The target was a bacterial mannose-6-phosphate isomerase, or possibly one domain of it. Its binding site combined a strand near the N-terminus with neighbouring loops, chiefly a long one near the C-terminus.

Target sequence: MTINTELEIGHRPWGRYEVLSVKEGYKVKRIIVVPKGKLSLQLHQYRSEHWVVVAGEAAVTNGEETLILTVNQSTYIPKQTKHRLENTTDHELVIIEVQLGSYLGEDDIVRYEDVYDRIGQNN

Starting nanobody (VHH): QVQLVESGGGVVQPGRSLRLSCAASGSTFRIFYMGWYRQAPGKQRELVASITSRLGIINYADSVKGRFTISRDNSKNTMYLQMNSLKPEDTAVYYCYADVYILSESGVKSEYDYWGQGTQVTVSS

Co-folded model of the target and the binder:
Amino acid sequence: MTINTELEIGHRPWGRYEVLSVKEGYKVKRIIVVPKGKLSLQLHQYRSEHWVVVAGEAAVTNGEETLILTVNQSTYIPKQTKHRLENTTDHELVIIEVQLGSYLGEDDIVRYEDVYDRIGQNN
Amino acid sequence: QVQLVESGGGVVQPGRSLRLSCAASGSTFRIFYMGWYRQAPGKQRELVASITSRLGIINYADSVKGRFTISRDNSKNTMYLQMNSLKPEDTAVYYCYADVYILSESGVKSEYDYWGQGTQVTVSS
Repeated sequence: MTINTELEIGHRPWGRYEVLSVKEGYKVKRIIVVPKGKLSLQLHQYRSEHWVVVAGEAAVTNGEETLILTVNQSTYIPKQTKHRLENTTDHELVIIEVQLGSYLGEDDIVRYEDVYDRIGQNN
Repeated sequence: QVQLVESGGGVVQPGRSLRLSCAASGSTFRIFYMGWYRQAPGKQRELVASITSRLGIINYADSVKGRFTISRDNSKNTMYLQMNSLKPEDTAVYYCYADVYILSESGVKSEYDYWGQGTQVTVSS
């Protein structure tokens, strides 16, 4: 397989994610969210996630909880838990995400809401 | 570049059926997640049904379970939504969504999402 030297980048209207490390049993991603960007409300069947804020401020939906996290704060997202990452501020949000579980492919996902609101967009 | 084109929408009476199609085209790509989403006037776009390529995970919104069926034909990069027992509440623009990846010659895996233009479904008595 010649398809990566352990680097994978997802491009989204809200920003991007970069896969930093993939090993047996875990995957590490950097997630970068533009001002006012939000990810889809989503769920994963086979993995849990740990989020650590390294820059900016995160508005987090974690199951029924709503949290505001700043630099050096973190949250744990269990398997099969609806969650969303949102940047409600005017500056960039960066988190580090550690994924743990039996399957870590990006296709382990259900997206419940629009990934990006296109109101007023000029693509 | 990947393009998604929906078809099959229309105006039907309650209790009738429609079948939506979403054909994906473009240069070399691989789809790993596809979904149907709908948006009624004044509401946010919401999940109707989704399907993944490797795990084969299918999910339905509660409001459509037992009435709608999602399927795909990987040989044609086409996803379908069979919509039975349609209700006025199903009236919306239906959008096709896909997560794809594109592998460069250098081996970098780049992932993108795409939306179709939407197809109107109207269920009226």

All structures and binding outcomes described here were computed rather than measured. Numbering runs sequentially along each chain, not by an antibody scheme. Each round made two substitutions in the parent, the best binder so far.

Round 1 introduced p.Tyr101Thr and p.Ser106Asn in CDR3, where neither original residue had a steady target contact. The pair tended to improve predicted binding and was kept. Neither new residue made a steady contact either, so the contacts left the gain unexplained.

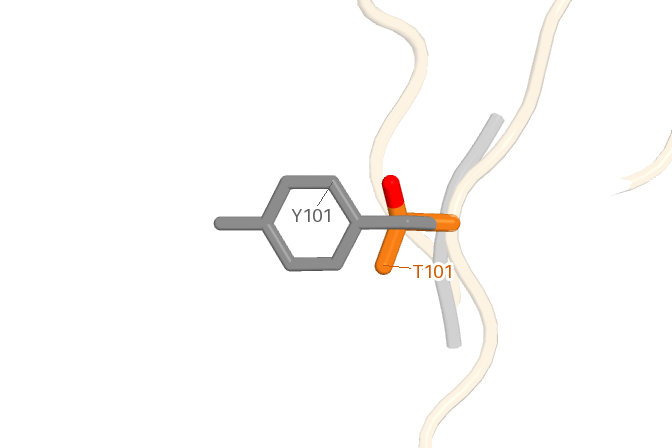
The p.Tyr101Thr site, with the old side chain gray and the new one orange; target residues, blue in close-ups, are too distant to appear. Only one of the repeated predictions is pictured each time, with dashes for its possible hydrogen bonds; the description keeps to bonds found in a majority of the models.

Round 2 combined p.Phe32Asn in CDR1 with p.Ser110Thr in CDR3. The phenylalanine had rested against target Glu106 and Asp107, while the serine grazed target Ile9 and His11. Following these substitutions, the complex showed severely impaired predicted binding. No reliable pose emerged, so the new contacts could not be read.

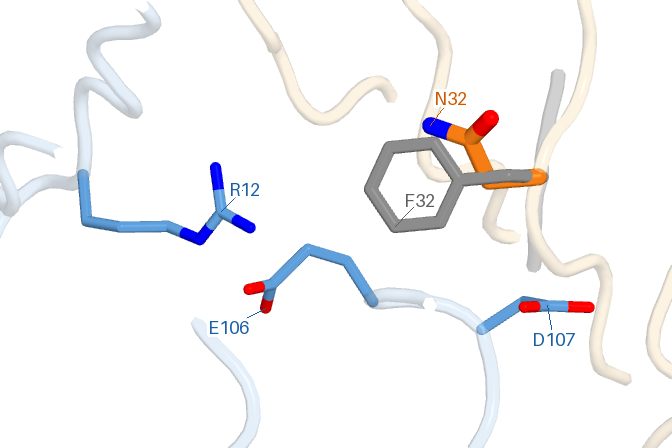
The p.Phe32Asn site beside target Arg12, Glu106 and Asp107.

Round 3 made p.Ser110Tyr and p.Glu111Ser. Next to the lightly engaged serine, binder Glu111 had paired its backbone with target Ile9 and His11 and hydrogen-bonded to target Tyr17, but lay near the target's acidic Glu8 and Glu106. This variant was predicted to bind more tightly than the parent and replaced it. In a shifted pose, the tyrosine packed against target Ile9, while the new serine kept the backbone pairing and added hydrogen bonds to target Arg12. Added packing and relief of charge repulsion may both have helped.

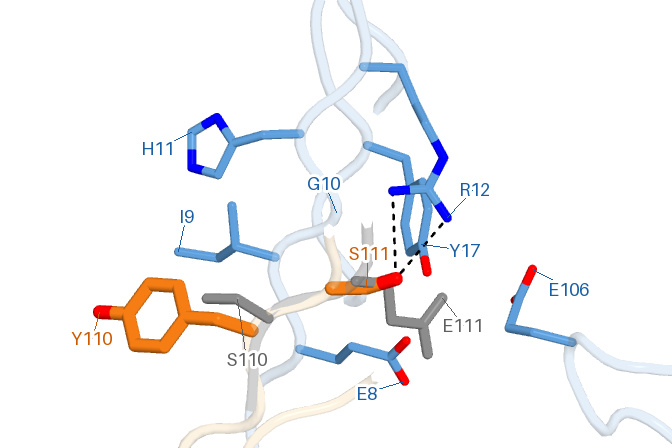
The p.Glu111Ser and p.Ser110Tyr sites with target Glu8, Ile9, His11, Arg12 and Glu106.

Round 4 tried p.Phe32Ile and p.Tyr112Asn, replacing the ring on target Glu106 and Asp107 and a CDR3 ring on target His11. With both made, binding was expected to be much poorer. Isoleucine reached only Glu106, and asparagine merely brushed target His11 and Arg12. Lost packing at either site was a plausible cause.

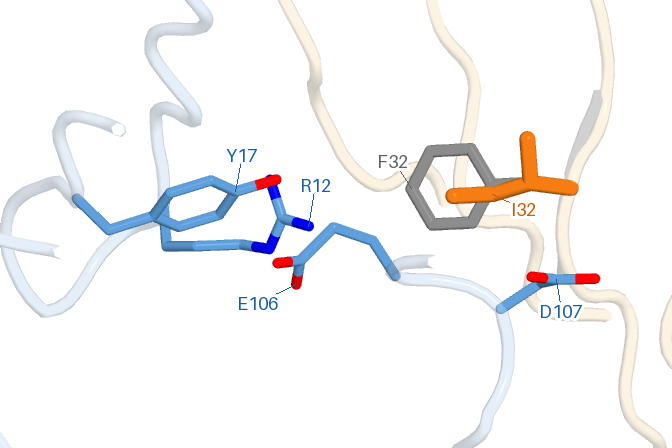
The p.Phe32Ile site near target Glu106 and Asp107.

Round 5 paired p.Ile57Leu in CDR2 with p.Val108Arg in CDR3, whose old side chains lay against target Gln45 and Leu7, respectively. Set against the parent, the variant had superior modelled binding and was carried forward. Leucine skimmed target Asp108, Ile109 and Val110, arginine packed against target Ile9, and binder Tyr37 regained packing on target Arg111. Extra cover for the hydrophobic Ile9 from arginine's long stem may have contributed.

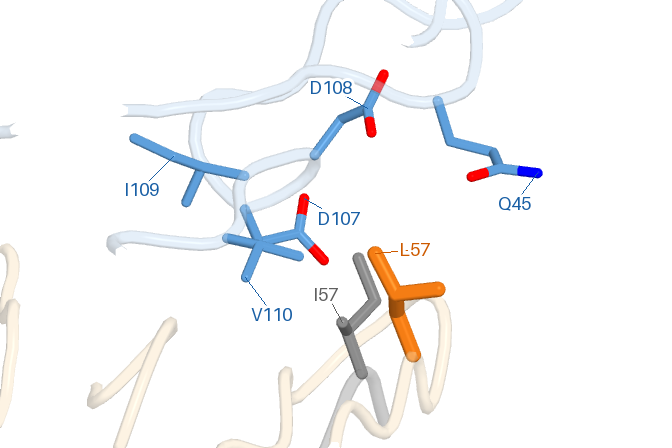
The p.Ile57Leu site among target Gln45, Asp108, Ile109 and Val110.

Round 6 brought p.Tyr110Phe and p.Tyr114Arg to CDR3. The first tyrosine had leaned on target Ile9, and the second had no lasting target contact. The short version was a prediction of much worse binding. Phenylalanine still met Ile9 and arginine found no steady partner, but the pose moved and binder Phe32 left target Glu106. An indirect effect on loop shape was possible.

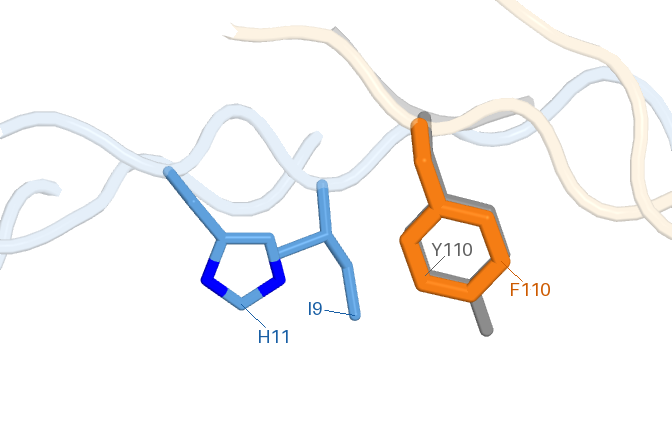
The p.Tyr110Phe site with target Ile9 and His11.

In round 7, p.Phe32Lys replaced the ring on target Glu106 and Asp107, and p.Tyr97Trp replaced a CDR3 residue that packed against and hydrogen-bonded to target Arg111. Together they tended to worsen predicted binding greatly. Lysine formed a salt bridge with target Glu8 but sat near the positive target Arg12. Tryptophan kept only the packing, and binder Tyr33 and Tyr37 lost their bonds to the Arg111 backbone. Repulsion and lost contacts probably outweighed the new bridge.

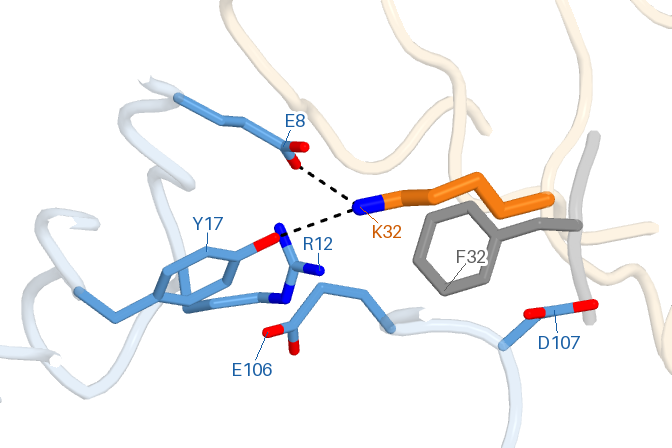
The p.Phe32Lys site among target Glu8, Arg12, Tyr17, Glu106 and Asp107.

Round 8 joined p.Phe32Leu, facing target Glu106 and Asp107, to p.Lys109Arg in CDR3. The lysine had touched target Glu8 and paired its backbone with target Ile9. Afterwards, the modelled complex showed greatly impaired binding. Arginine gained contacts, including a salt bridge to Glu8, but leucine scarcely reached Asp107, and binder Tyr33 and Tyr37 lost packing on target Arg111. Gains along the strand apparently could not offset losses on the loop.

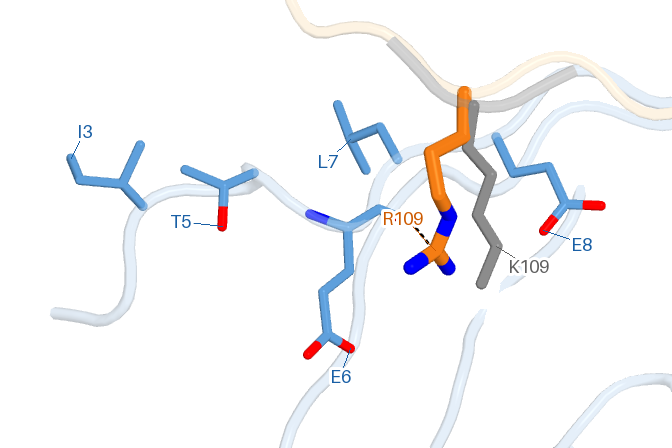
The p.Lys109Arg site beside target Glu6, Leu7 and Glu8.

Round 9 made p.Tyr33Ala in CDR1 and p.Asp113Ser in CDR3. The tyrosine had covered target Ile109 and Arg111, and the aspartate had formed salt bridges with target Arg12 and Arg118. This variant was predicted to bind far less tightly than the parent. Alanine held no steady contact, and serine offered only a hydrogen bond to Arg12. Lost bulk, lost charge pairing or both could have been responsible.

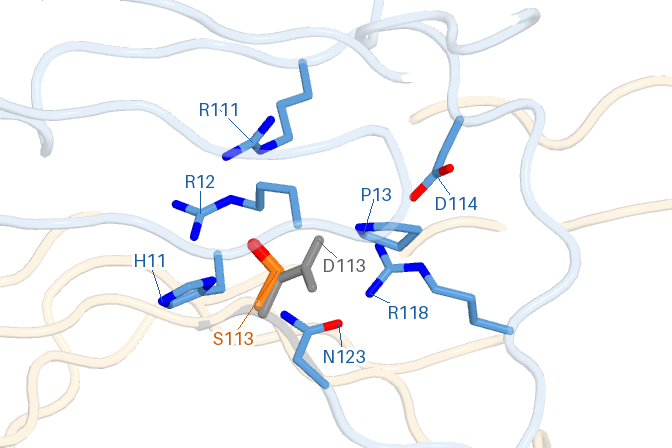
The p.Asp113Ser site with target Arg12, Arg111 and Arg118.

Round 10 tested p.Leu57Arg and p.Ser111Ala. The leucine had lightly touched target Asp108 through Val110, and the serine's hydroxyl had bonded to target Arg12. With these substitutions, binding was expected to be poorer. Arginine engaged target Gln45 and Asp108, while alanine kept only the backbone bonds. The missing hydroxyl may have mattered, though its effect was not isolated.

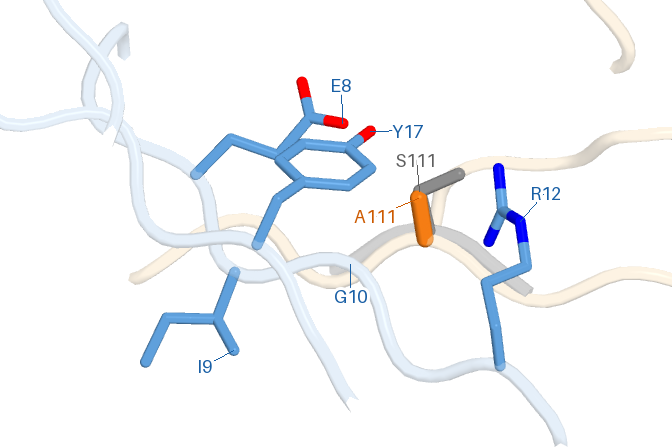
The p.Ser111Ala site near target Ile9, Arg12 and Tyr17.

Round 11 combined p.Leu57Ile, at that same light contact, with p.Arg108Ile, where arginine lay on target Ile9. Compared with the parent, computed binding was inferior. Binder Ile57 met target Tyr46, and binder Ile108 met target Leu7 and Ile9. However, binder Phe32 and Leu55 lost contacts along target Glu106 to Asp108, which may have explained the decline.

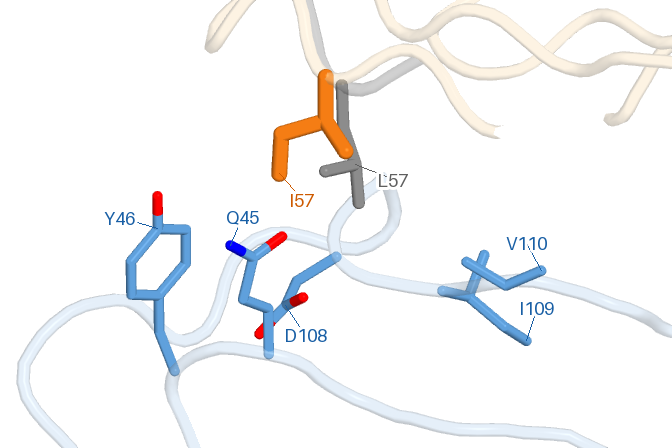
The p.Leu57Ile site among target Gln45, Tyr46, Asp108 and Val110.

Round 12 introduced p.Phe32Pro and, in CDR2, p.Arg54Ile. The phenylalanine had covered target Glu106 and Asp107, and the arginine's backbone had bonded to Asp107. In short, better binding was predicted, and this variant became the parent. Both new residues preserved those contacts. Binder Arg30 gained a salt bridge to target Glu8, and binder Thr52 and Leu57 added contacts with target Asp107 and Asp108, although some with target Arg111 were lost. Compact proline may have let the loops settle more closely, but the credit belonged to the pair.

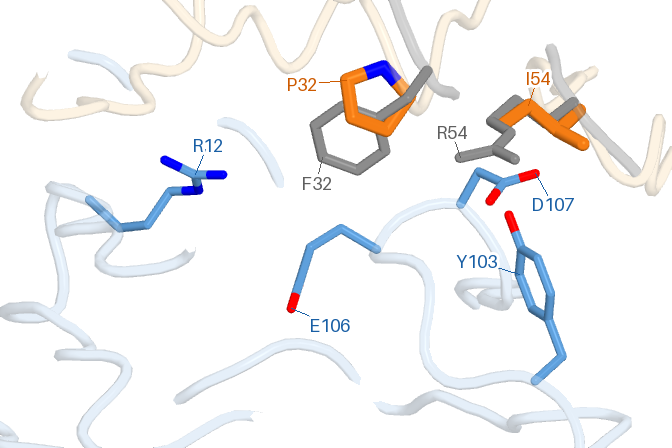
The p.Phe32Pro and p.Arg54Ile sites with target Tyr103, Glu106 and Asp107.

Round 13 applied p.Arg30His to the CDR1 partner of target Glu8, and p.Ile54Phe to a residue bonded through its backbone to target Asp107. The pair tended to worsen modelled binding. Phenylalanine retained the bond, but histidine made no stable contact. Being shorter and mostly uncharged, it probably could not replace the salt bridge.

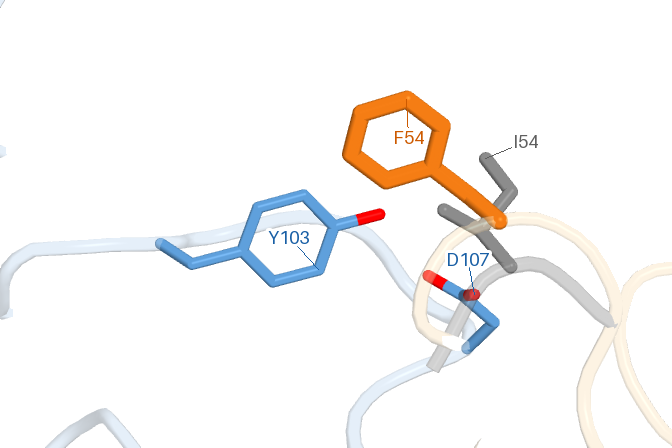
The p.Ile54Phe site beside target Tyr103 and Asp107.

Round 14 made p.Tyr110His and p.Ser111Phe, whose old side chains met target Ile9 and Arg12, respectively. Following the change, the complex showed impaired predicted binding. Histidine contacted target Ile9 and His11, while phenylalanine lay against target Glu8 and made no bonds to Arg12. Binder Arg30 also lost its bridge to Glu8, perhaps crowded out by the ring.

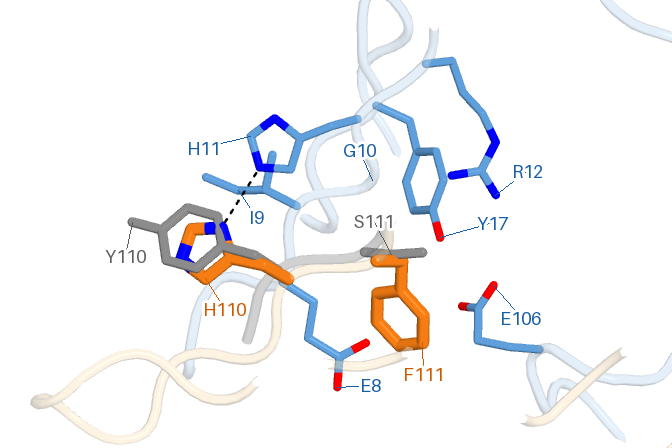
The p.Ser111Phe and p.Tyr110His sites along target Glu8 through Arg12.

Round 15 tried p.Ser111Lys and p.Tyr112Phe, replacing the hydroxyl on target Arg12 and the ring on target His11. The variant was computed to bind much less tightly than the parent. Phenylalanine kept the packing, but lysine placed a positive charge near Arg12, and binder Arg30 again parted from target Glu8. Repulsion and crowding were plausible causes.

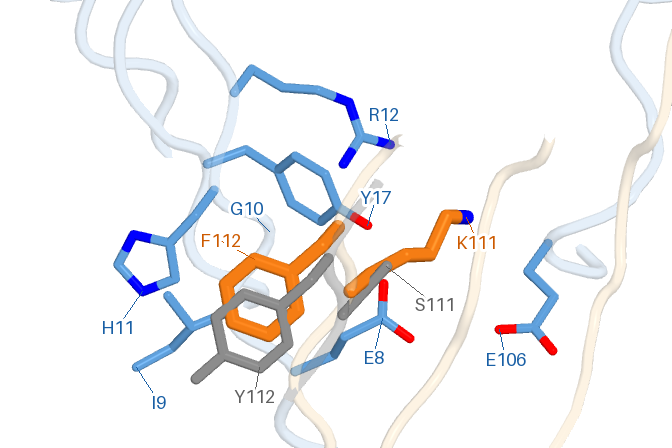
The p.Ser111Lys and p.Tyr112Phe sites with target Glu8, His11 and Arg12.

Round 16 altered CDR2 with p.Ile54Pro and p.Leu55Val. Both old backbones had bonded to target Asp107, and the leucine nestled among target Tyr46, Tyr103, Asp107 and Asp108. With both made, binding was expected to be comparable, and the parent stayed. Proline traded its bond for packing, while valine kept everything except the Asp108 contact. That may have sufficed, even though binder Pro32 left target Glu106.

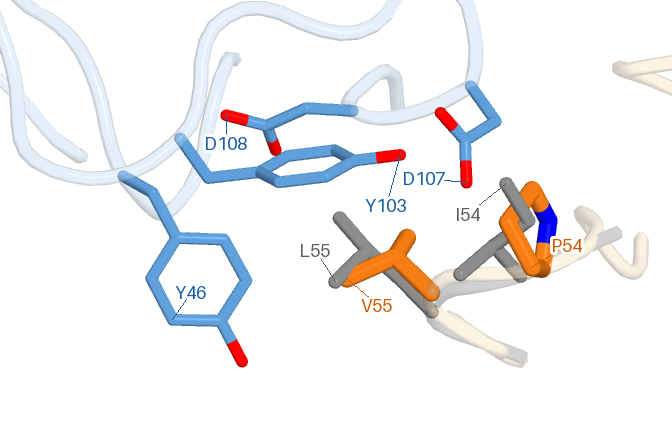
The p.Leu55Val and p.Ile54Pro sites among target Tyr46, Tyr103, Asp107 and Asp108.

Round 17 paired p.Ile54Arg with p.Thr101Lys. The isoleucine's backbone had bonded to target Asp107, and the threonine had just reached target Glu8. Set against the parent, predicted binding was inferior. Arginine kept the bond, and lysine bridged to Glu8, but the pose shifted and binder Arg30, Thr52 and Leu57 lost their round 12 gains. The lysine may have competed with Arg30 for the same partner.

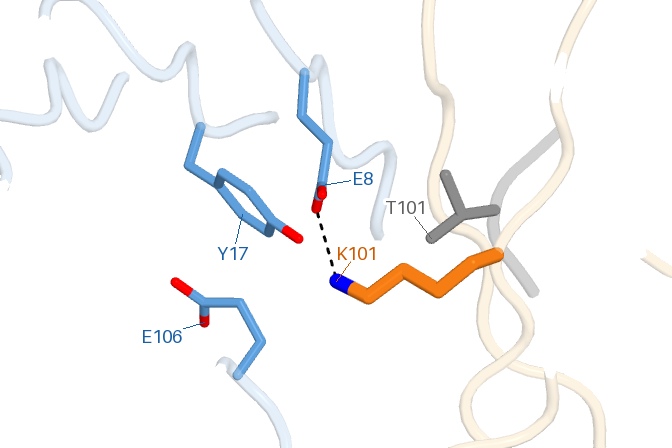
The p.Thr101Lys site near target Glu8, Tyr17 and Glu106.

The best design overall came from round 12 and was predicted to bind far better than the starting nanobody, with a confidently modelled interface. It carried p.Phe32Pro, p.Arg54Ile, p.Ile57Leu, p.Tyr101Thr, p.Ser106Asn, p.Val108Arg, p.Ser110Tyr and p.Glu111Ser.

Final sequence: QVQLVESGGGVVQPGRSLRLSCAASGSTFRIPYMGWYRQAPGKQRELVASITSILGLINYADSVKGRFTISRDNSKNTMYLQMNSLKPEDTAVYYCYADVTILSENGRKYSYDYWGQGTQVTVSS

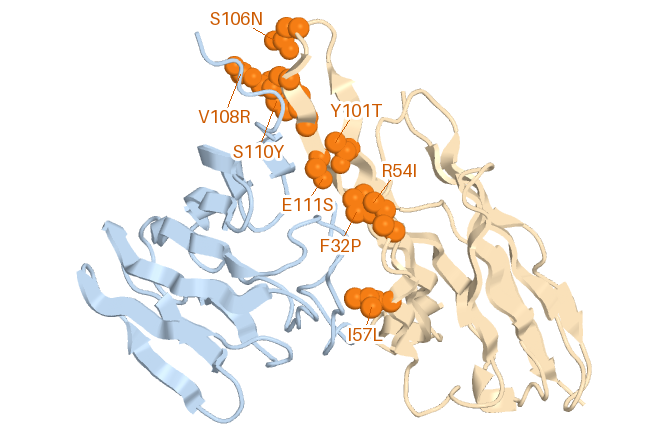
The whole final complex, with the target pale blue, the binder pale orange and the substituted side chains as orange spheres.

Along the target's strand, the predictions favored backbone pairing through binder positions 109 and 111, with a small, neutral hydrogen-bonding residue at 111. They favored binder Arg108 and Tyr110 over target Ile9, and a ring at binder position 112 against target His11. The best design also matched charges, with binder Arg30 meeting target Glu8 and binder Asp99, never varied, meeting target Arg12 and Arg111.

On the target's long loop, the predictions favored proline or phenylalanine at binder position 32, tyrosine at 33, and aliphatic side chains at 54, 55 and 57. They disfavored designs that put charge or bulk at binder position 111, placed lysine near target Arg12, or added contacts at the expense of the hold on target Glu106 to Asp108. Because substitutions always came in pairs, each single-position preference remained an inference.